User: The target is a MerR family transcriptional regulator from Rhodobacterales, possibly a single domain of it: MNEIEIKQKIRFSTVAAAIDLTPKAFRNWLQRYELHLSSDYRTRGWTEFTVGDVAVLALTRELVSWGVGVEAANEFAYVVVMKKAKPLFHYRNTPAAALLQLFSGYVICLHAPDDAEGPRLILDPDLEGYCPGNFKSALWVNVHHVVNEAFARLASRTEDEATA

The starting minibinder has 85 residues: SEAAKEAERERLIRQAERKIDLDIDTFIRSANFLLEAIETGDEEKKEEYLDIIEDVKEHTIEFIEDVIEEYKEKLKEVDEAEDDD

Folding the sequences together gives this model.
Amino acid sequence: MNEIEIKQKIRFSTVAAAIDLTPKAFRNWLQRYELHLSSDYRTRGWTEFTVGDVAVLALTRELVSWGVGVEAANEFAYVVVMKKAKPLFHYRNTPAAALLQLFSGYVICLHAPDDAEGPRLILDPDLEGYCPGNFKSALWVNVHHVVNEAFARLASRTEDEATA
Amino acid sequence: SEAAKEAERERLIRQAERKIDLDIDTFIRSANFLLEAIETGDEEKKEEYLDIIEDVKEHTIEFIEDVIEEYKEKLKEVDEAEDDD
Repeated sequence: MNEIEIKQKIRFSTVAAAIDLTPKAFRNWLQRYELHLSSDYRTRGWTEFTVGDVAVLALTRELVSWGVGVEAANEFAYVVVMKKAKPLFHYRNTPAAALLQLFSGYVICLHAPDDAEGPRLILDPDLEGYCPGNFKSALWVNVHHVVNEAFARLASRTEDEATA
Repeated sequence: SEAAKEAERERLIRQAERKIDLDIDTFIRSANFLLEAIETGDEEKKEEYLDIIEDVKEHTIEFIEDVIEEYKEKLKEVDEAEDDD
């Protein structure tokens, strides 16, 4: 049984592998942007990321793969993940799998027709199932699936490192 | 018209119901996972897992209360709306 805990410290290379991002691209993200994460990587360095950070970054990476800018994607992903995860971070030994159970449904990103500054991220995931007629397009992301894949990579990478 | 107002009230109530159902479903899933984790025998963590379930429950109640308050306001706005000819 793989029992990764939500507060477990995770180093840069493991995070990059878990979110399927090259080390170079992930380094560019961390240096170029002020990412919203639960860890304080700007002060404490790149060895103390959390499982929550992996969830946030995995969703960020998925949104970026569809053309959302990194800062906007990260801000949206942070709210989506941490809105549900807040009580889990009060405890020392919370399993990462418990965090995963909190995600269901989809996140919706809507592009409004008269948005002079480009597409907007709508923070109302409960509107899944339709796109109002005043929007040009919508992006639908299955949060559970995205986070589950990242956690699977995280578990696999951790086992490989333990046997090296 | 009153017919239009009634249709809008019904739509808002259905939206509120869907949001509340989602919150309840995610609570049930997390609680069941943690209860199964207790059953597989980590007695050292049993009390902490029960505390997590309770905290997630309280957080879920807060989400539901926020939905109810939000939709009370929306329904009041429908009732107070003026008919446009």

Where do they meet?

Advisor: Two binder helices cover a site formed mainly by target residues K83 to L102. On helix 1, F33 and L34 lie against the target's P95 and A98, and D23 forms a salt bridge with its K84. On helix 2, E48, D51, I52 and D55 surround target Y91, while H59 and F63 reach target K83. All structures and outcomes here are computed, so they are plausible but untested by experiment.

User: With the starting design as the reference, what does D55F do? Binder D55, on helix 2, rests against target Y91 and hydrogen-bonds to it.

Advisor: Predicted affinity decreases, and the candidate cannot be placed reliably on the target. Phenylalanine cannot make that hydrogen bond, and any stacking with the tyrosine apparently fails to compensate.

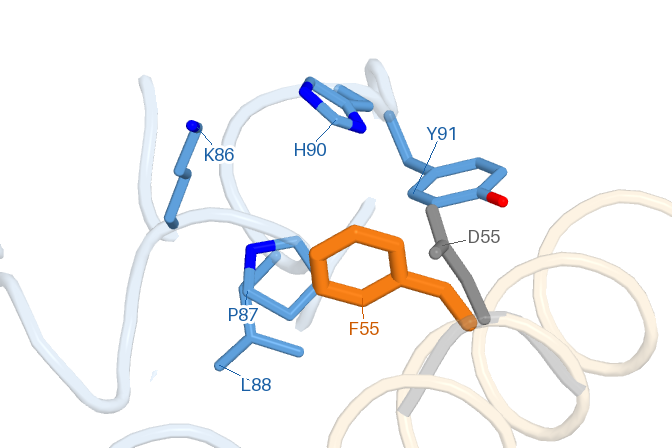
D55F overlaid on the reference pose near target P87 and Y91, with the old side chain gray, the new one orange and target residues blue. These views use one predicted model apiece and draw its polar contacts as dashes; the text counts only contacts that most of the models share.

User: What about T40A+F63W? T40 on helix 1 has no lasting target contact, and F63 on helix 2 leans on target K83.

Advisor: The pair is predicted to diminish binding and leaves the binding geometry uncertain. Tryptophan may be too bulky beside K83, but its effect cannot be separated from that of T40A.

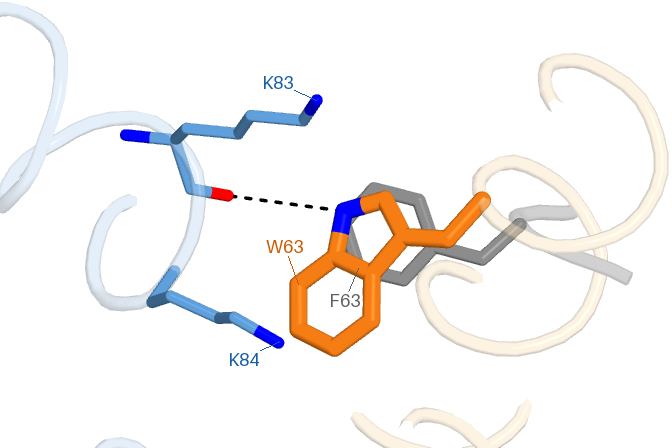
F63W beside target K83 and K84.

User: R29 on helix 1 only grazes target Q101, F103 and S104. How does R29E fare?

Advisor: Predicted affinity decreases, with no dependable structure to inspect. Such light contacts explain little, though the charge reversal adds an acid to an already acidic binder, which may be unfavorable here.

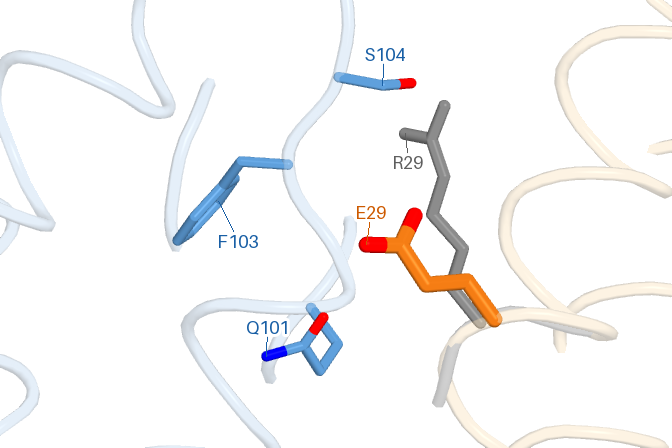
R29E overlaid on the reference pose near target Q101, F103 and S104.

User: And D51V+I52F? Both helix 2 residues touch target Y91, and I52 also meets target T94.

Advisor: This candidate is expected to diminish binding, and its new contacts are unresolved. A phenyl ring may crowd the space isoleucine fills, while valine removes a polar group and is a modest helix former. Either could be responsible.

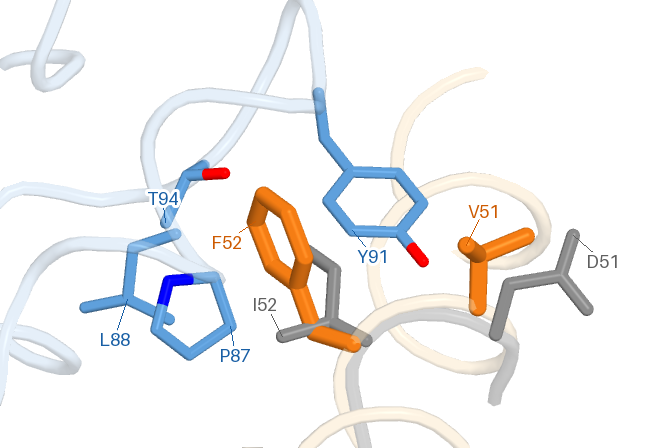
D51V+I52F overlaid on the reference pose around target Y91 and T94.

User: What happens with F63V, replacing the ring that lies against target K83?

Advisor: Modelled affinity decreases, and no clear binding mode emerges. Valine probably gives up contact with the lysine's long side chain without offering a polar interaction in return.

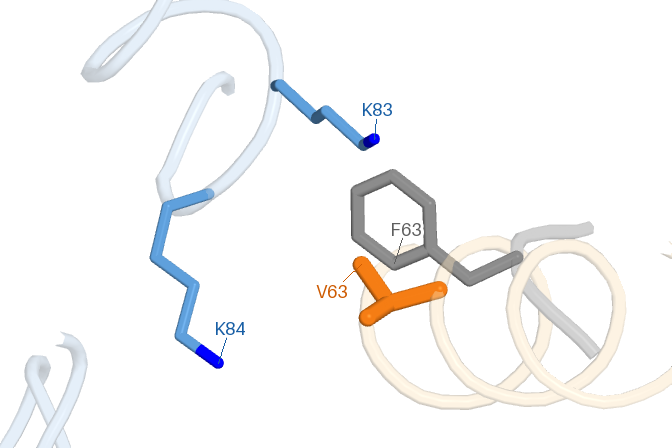
F63V next to target K83 and K84.

User: H59 on helix 2 hydrogen-bonds to the backbone of target K83 and touches target P87. What does H59M do?

Advisor: It is predicted to diminish binding, and the binder's placement becomes doubtful. Methionine could still cover proline but cannot donate a side-chain hydrogen bond, suggesting that histidine's polar link matters.

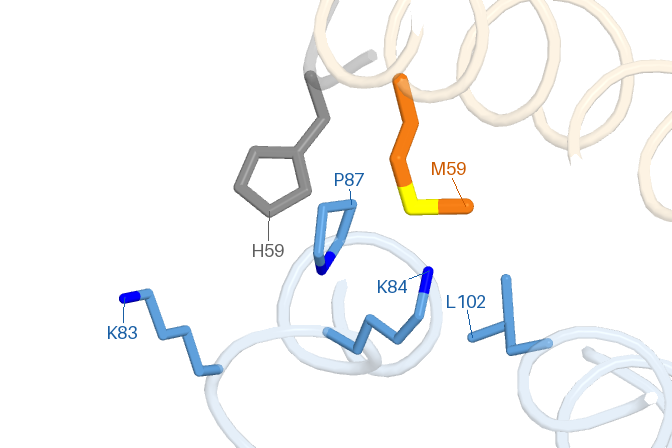
H59M near target K83 and P87.

User: How about D55E, changing the aspartate that bonds to target Y91 into a longer acid?

Advisor: Predicted affinity decreases, without a trustworthy view of the contacts. Since the charge is preserved, this result and D55F suggest that the position needs a carboxylate at aspartate's particular reach.

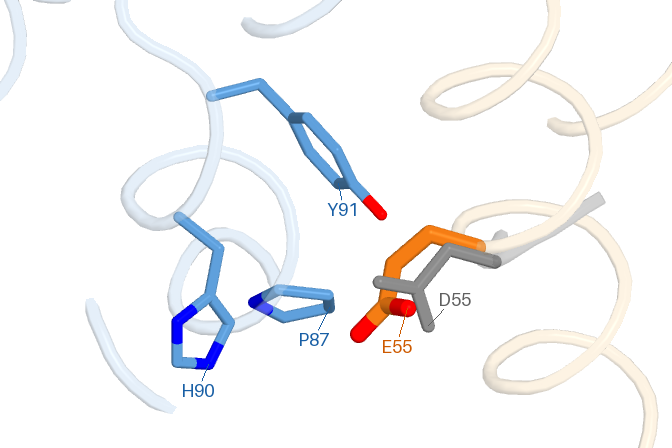
D55E beside target H90 and Y91.

User: On helix 1, F33 covers target P95, A97, A98 and Q101, and L34 touches P95 and A98. What comes of F33Y+L34F?

Advisor: Predicted affinity is essentially unchanged, so the starting design remains the reference. Y33 keeps the same partners, while F34 retains target A98 and trades P95 for L88. Binder K45 loses its salt bridge to target E5 and its contact with N93, and binder I52 leaves target T94. The gains and losses may cancel.

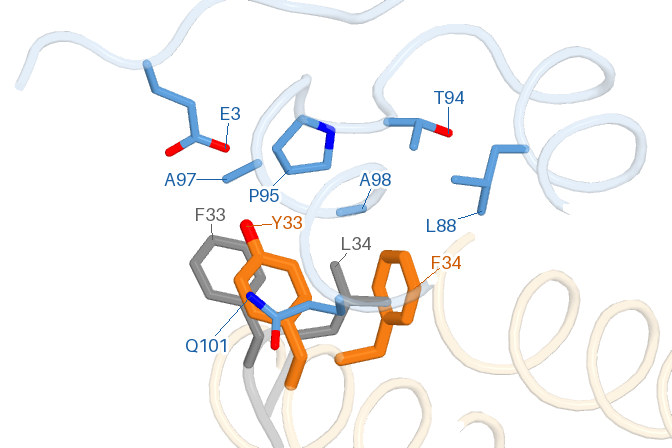
F33Y+L34F among target L88, P95, A98 and Q101.

User: S30 on helix 1 just brushes target A98, Q101 and L102. What does S30M do?

Advisor: Predicted affinity increases greatly, and this candidate becomes the reference. M30 settles against those same residues, and binder R18 gains contact with target D126. The flexible, nonpolar methionine probably fills space that serine leaves open, burying the hydrophobic surfaces of A98 and L102.

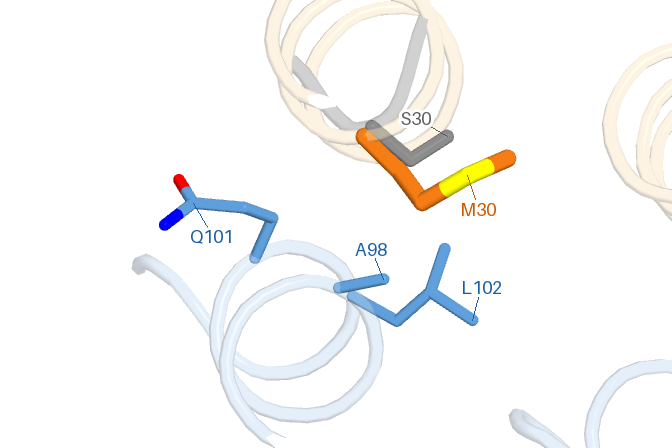
S30M facing target A98, Q101 and L102.

User: One helical turn along, L34 rests on target P95 and A98. What about L34V?

Advisor: It is predicted to diminish binding sharply, leaving no reliable arrangement of the complex. The shorter, beta-branched valine probably cannot reach this patch. That fits the tolerance of the larger phenylalanine in F33Y+L34F.

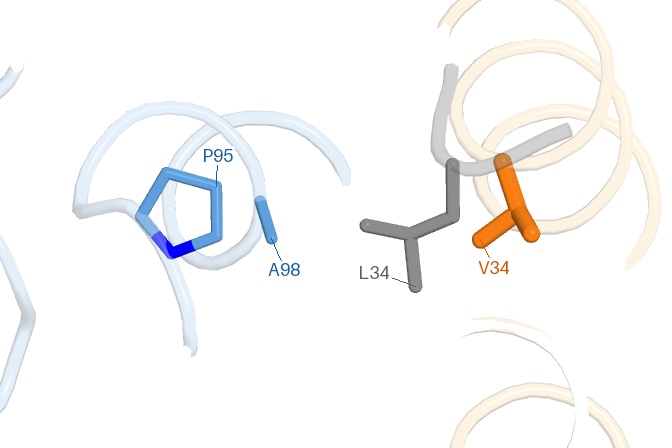
L34V opposite target P95 and A98.

User: In the reference, T26 on helix 1 hydrogen-bonds to target K84 and touches L102. How does T26Q compare?

Advisor: It is predicted to boost binding and joins S30M in the reference. Q26 keeps both interactions, contacts target S104 and hydrogen-bonds to the backbone of L102 and S104. Its longer amide seems able to bridge the target's helix and loop. Elsewhere, binder Q15 and R29 gain hydrogen bonds to target D126 and S104, respectively, while binder R18 leaves D126.

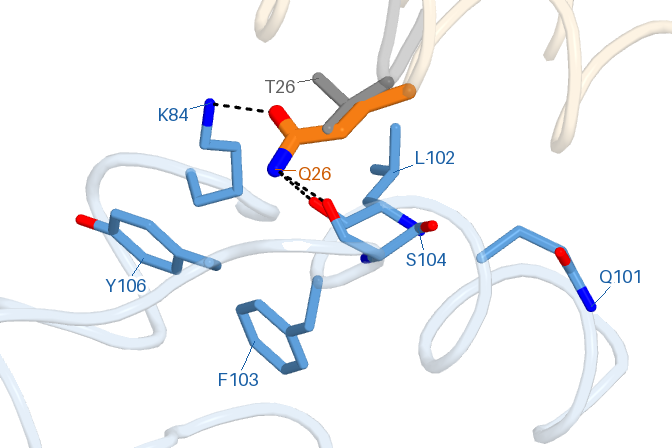
T26Q among target K84, L102 and S104.

User: What about R18V+F33E on helix 1? R18 now touches target L127, and F33 covers target P95, A97 and A98.

Advisor: Computed affinity decreases steeply, and the candidate's position is uncertain. Putting a charge on that nonpolar patch is a plausible cause, although losing the arginine may contribute.

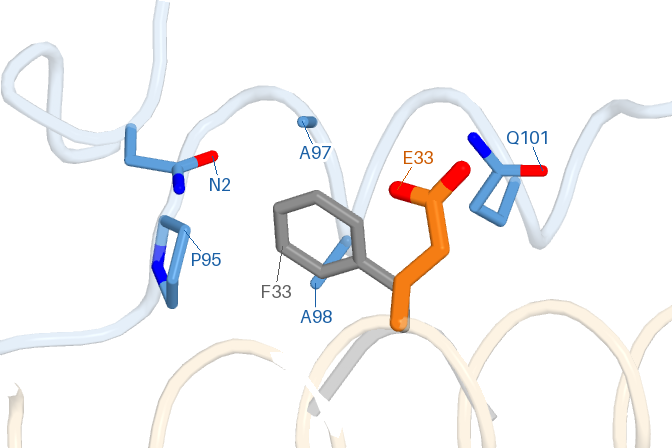
F33E overlaid on the reference pose near target P95, A97 and A98.

User: And L22F+F27L on the same helix? L22 sits against target G105, while F27 makes only glancing contact with target L102.

Advisor: Together they are predicted to diminish binding greatly. F22 meets target P125 instead of G105, and L27 has no persistent partner. Binder Q15 loses its hold on target D126, and binder V56 loses target L102. Redistributing bulk may shift how the helices sit, but neither substitution is tested alone.

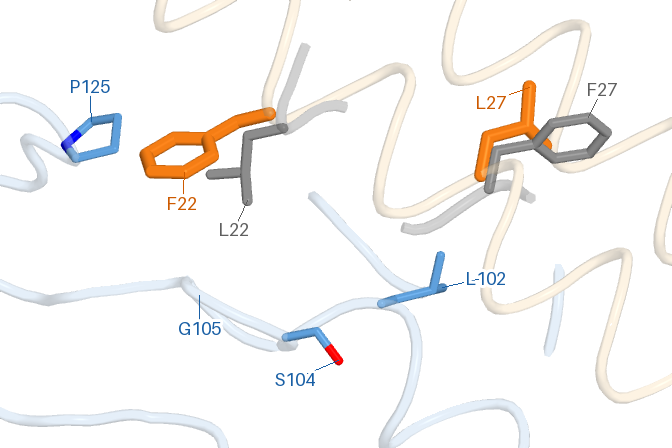
L22F+F27L near target L102, G105 and P125.

User: What does F33Y do by itself, at the ring covering target P95, A97 and A98?

Advisor: Predicted affinity stays about level, and the reference keeps F33. Tyrosine preserves those contacts and adds a hydrogen bond to target E3, while the bond from binder Q15 to target D126 disappears. The ring seems to be what counts, with no net benefit from the hydroxyl.

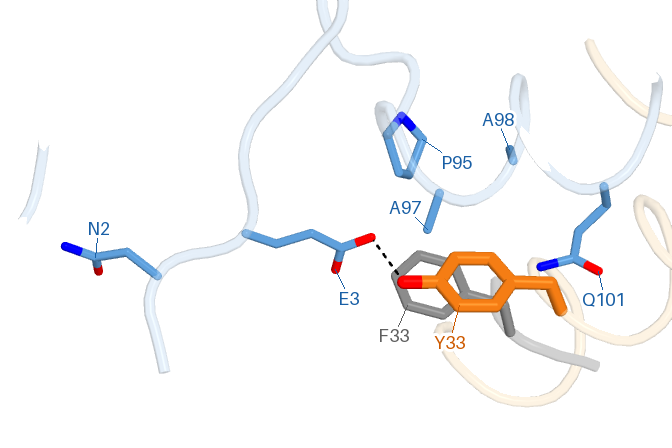
F33Y near target E3, P95, A97 and A98.

User: How does R29Y+E48Y fare? R29 touches target Q101 and bonds to S104. E48, on helix 2, lies against target Y91 and N93, hydrogen-bonding to the N93 side chain and the backbone of R92 and N93.

Advisor: Predicted affinity decreases markedly, and the new contacts cannot be assigned. Tyrosine is unlikely to reproduce the carboxylate's network with that target loop, though replacing R29 could also be costly.

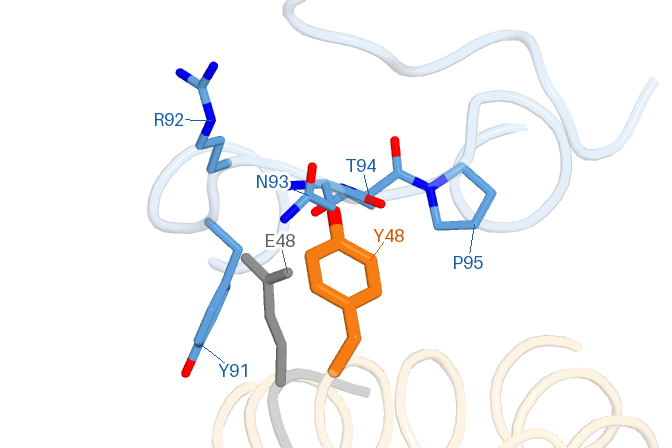
E48Y overlaid on the reference pose beside target Y91, R92 and N93.

User: What about R18M, replacing the helix 1 arginine that touches target L127?

Advisor: Expected binding hardly changes, so the reference stands. M18 makes no sustained target contact, which suggests that the contact with L127 contributes little.

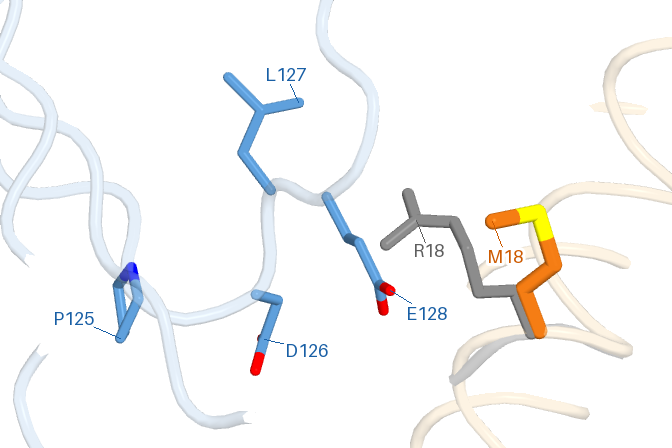
R18M near target D126 and L127.

User: What does D21E+F63N do? D21 on helix 1 has no regular target partner, and F63 now lies against target K83 and K84.

Advisor: Predicted affinity increases, and both substitutions enter the reference. E21 still has no stable contact, while N63 touches target K83 and hydrogen-bonds to its backbone. Binder D66 gains a salt bridge to K83, and binder V56 meets target P87. Binder Q26 now leans on target K84 but loses its backbone bond to L102. A small amide may supply a well-placed bond that phenylalanine, tryptophan and valine do not, although a contribution from D21E cannot be excluded.

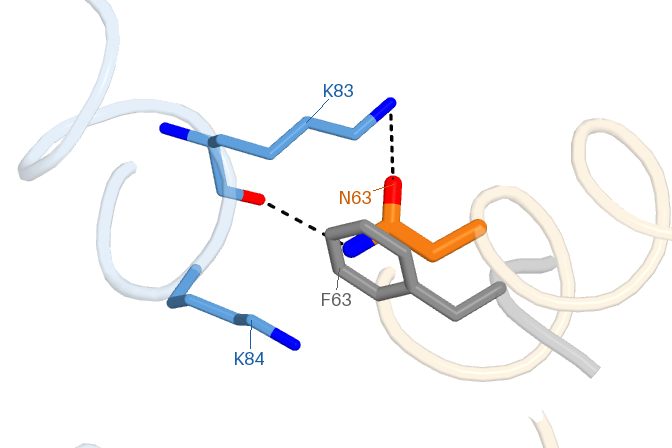
F63N beside target K83 and K84.

User: Which design is best overall?

Advisor: The one carrying D21E+T26Q+S30M+F63N, which has a confidently modelled interface and predicted affinity far above the start: SEAAKEAERERLIRQAERKIELDIDQFIRMANFLLEAIETGDEEKKEEYLDIIEDVKEHTIENIEDVIEEYKEKLKEVDEAEDDD

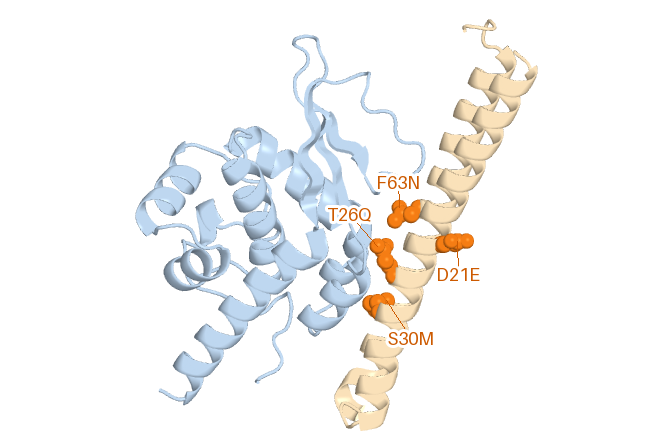
The final complex, with the target pale blue, the binder pale orange and side chains that differ from the start as orange spheres.

User: What does this target want from a binder?

Advisor: The predictions favor substantial nonpolar side chains over target P95, A98 and L102: methionine at binder position 30, an aromatic ring at 33 and leucine at 34. Around that patch, they favor polar groups of suitable reach, often bonding to the target's backbone. Binder Q26 links target K84 and S104, E48 grips target R92 and N93, and D55 bonds to target Y91. Binder H59, N63 and D66 converge on target K83, though N63 is seen only together with E21.

They disfavor shortening L34, lengthening D55 or making it aromatic, reversing the charge at 29, and placing methionine at 59 or valine at 63. Paired substitutions also caution, less conclusively, against charge at 33 and extra aromatic bulk at 22, 48, 52 or 63.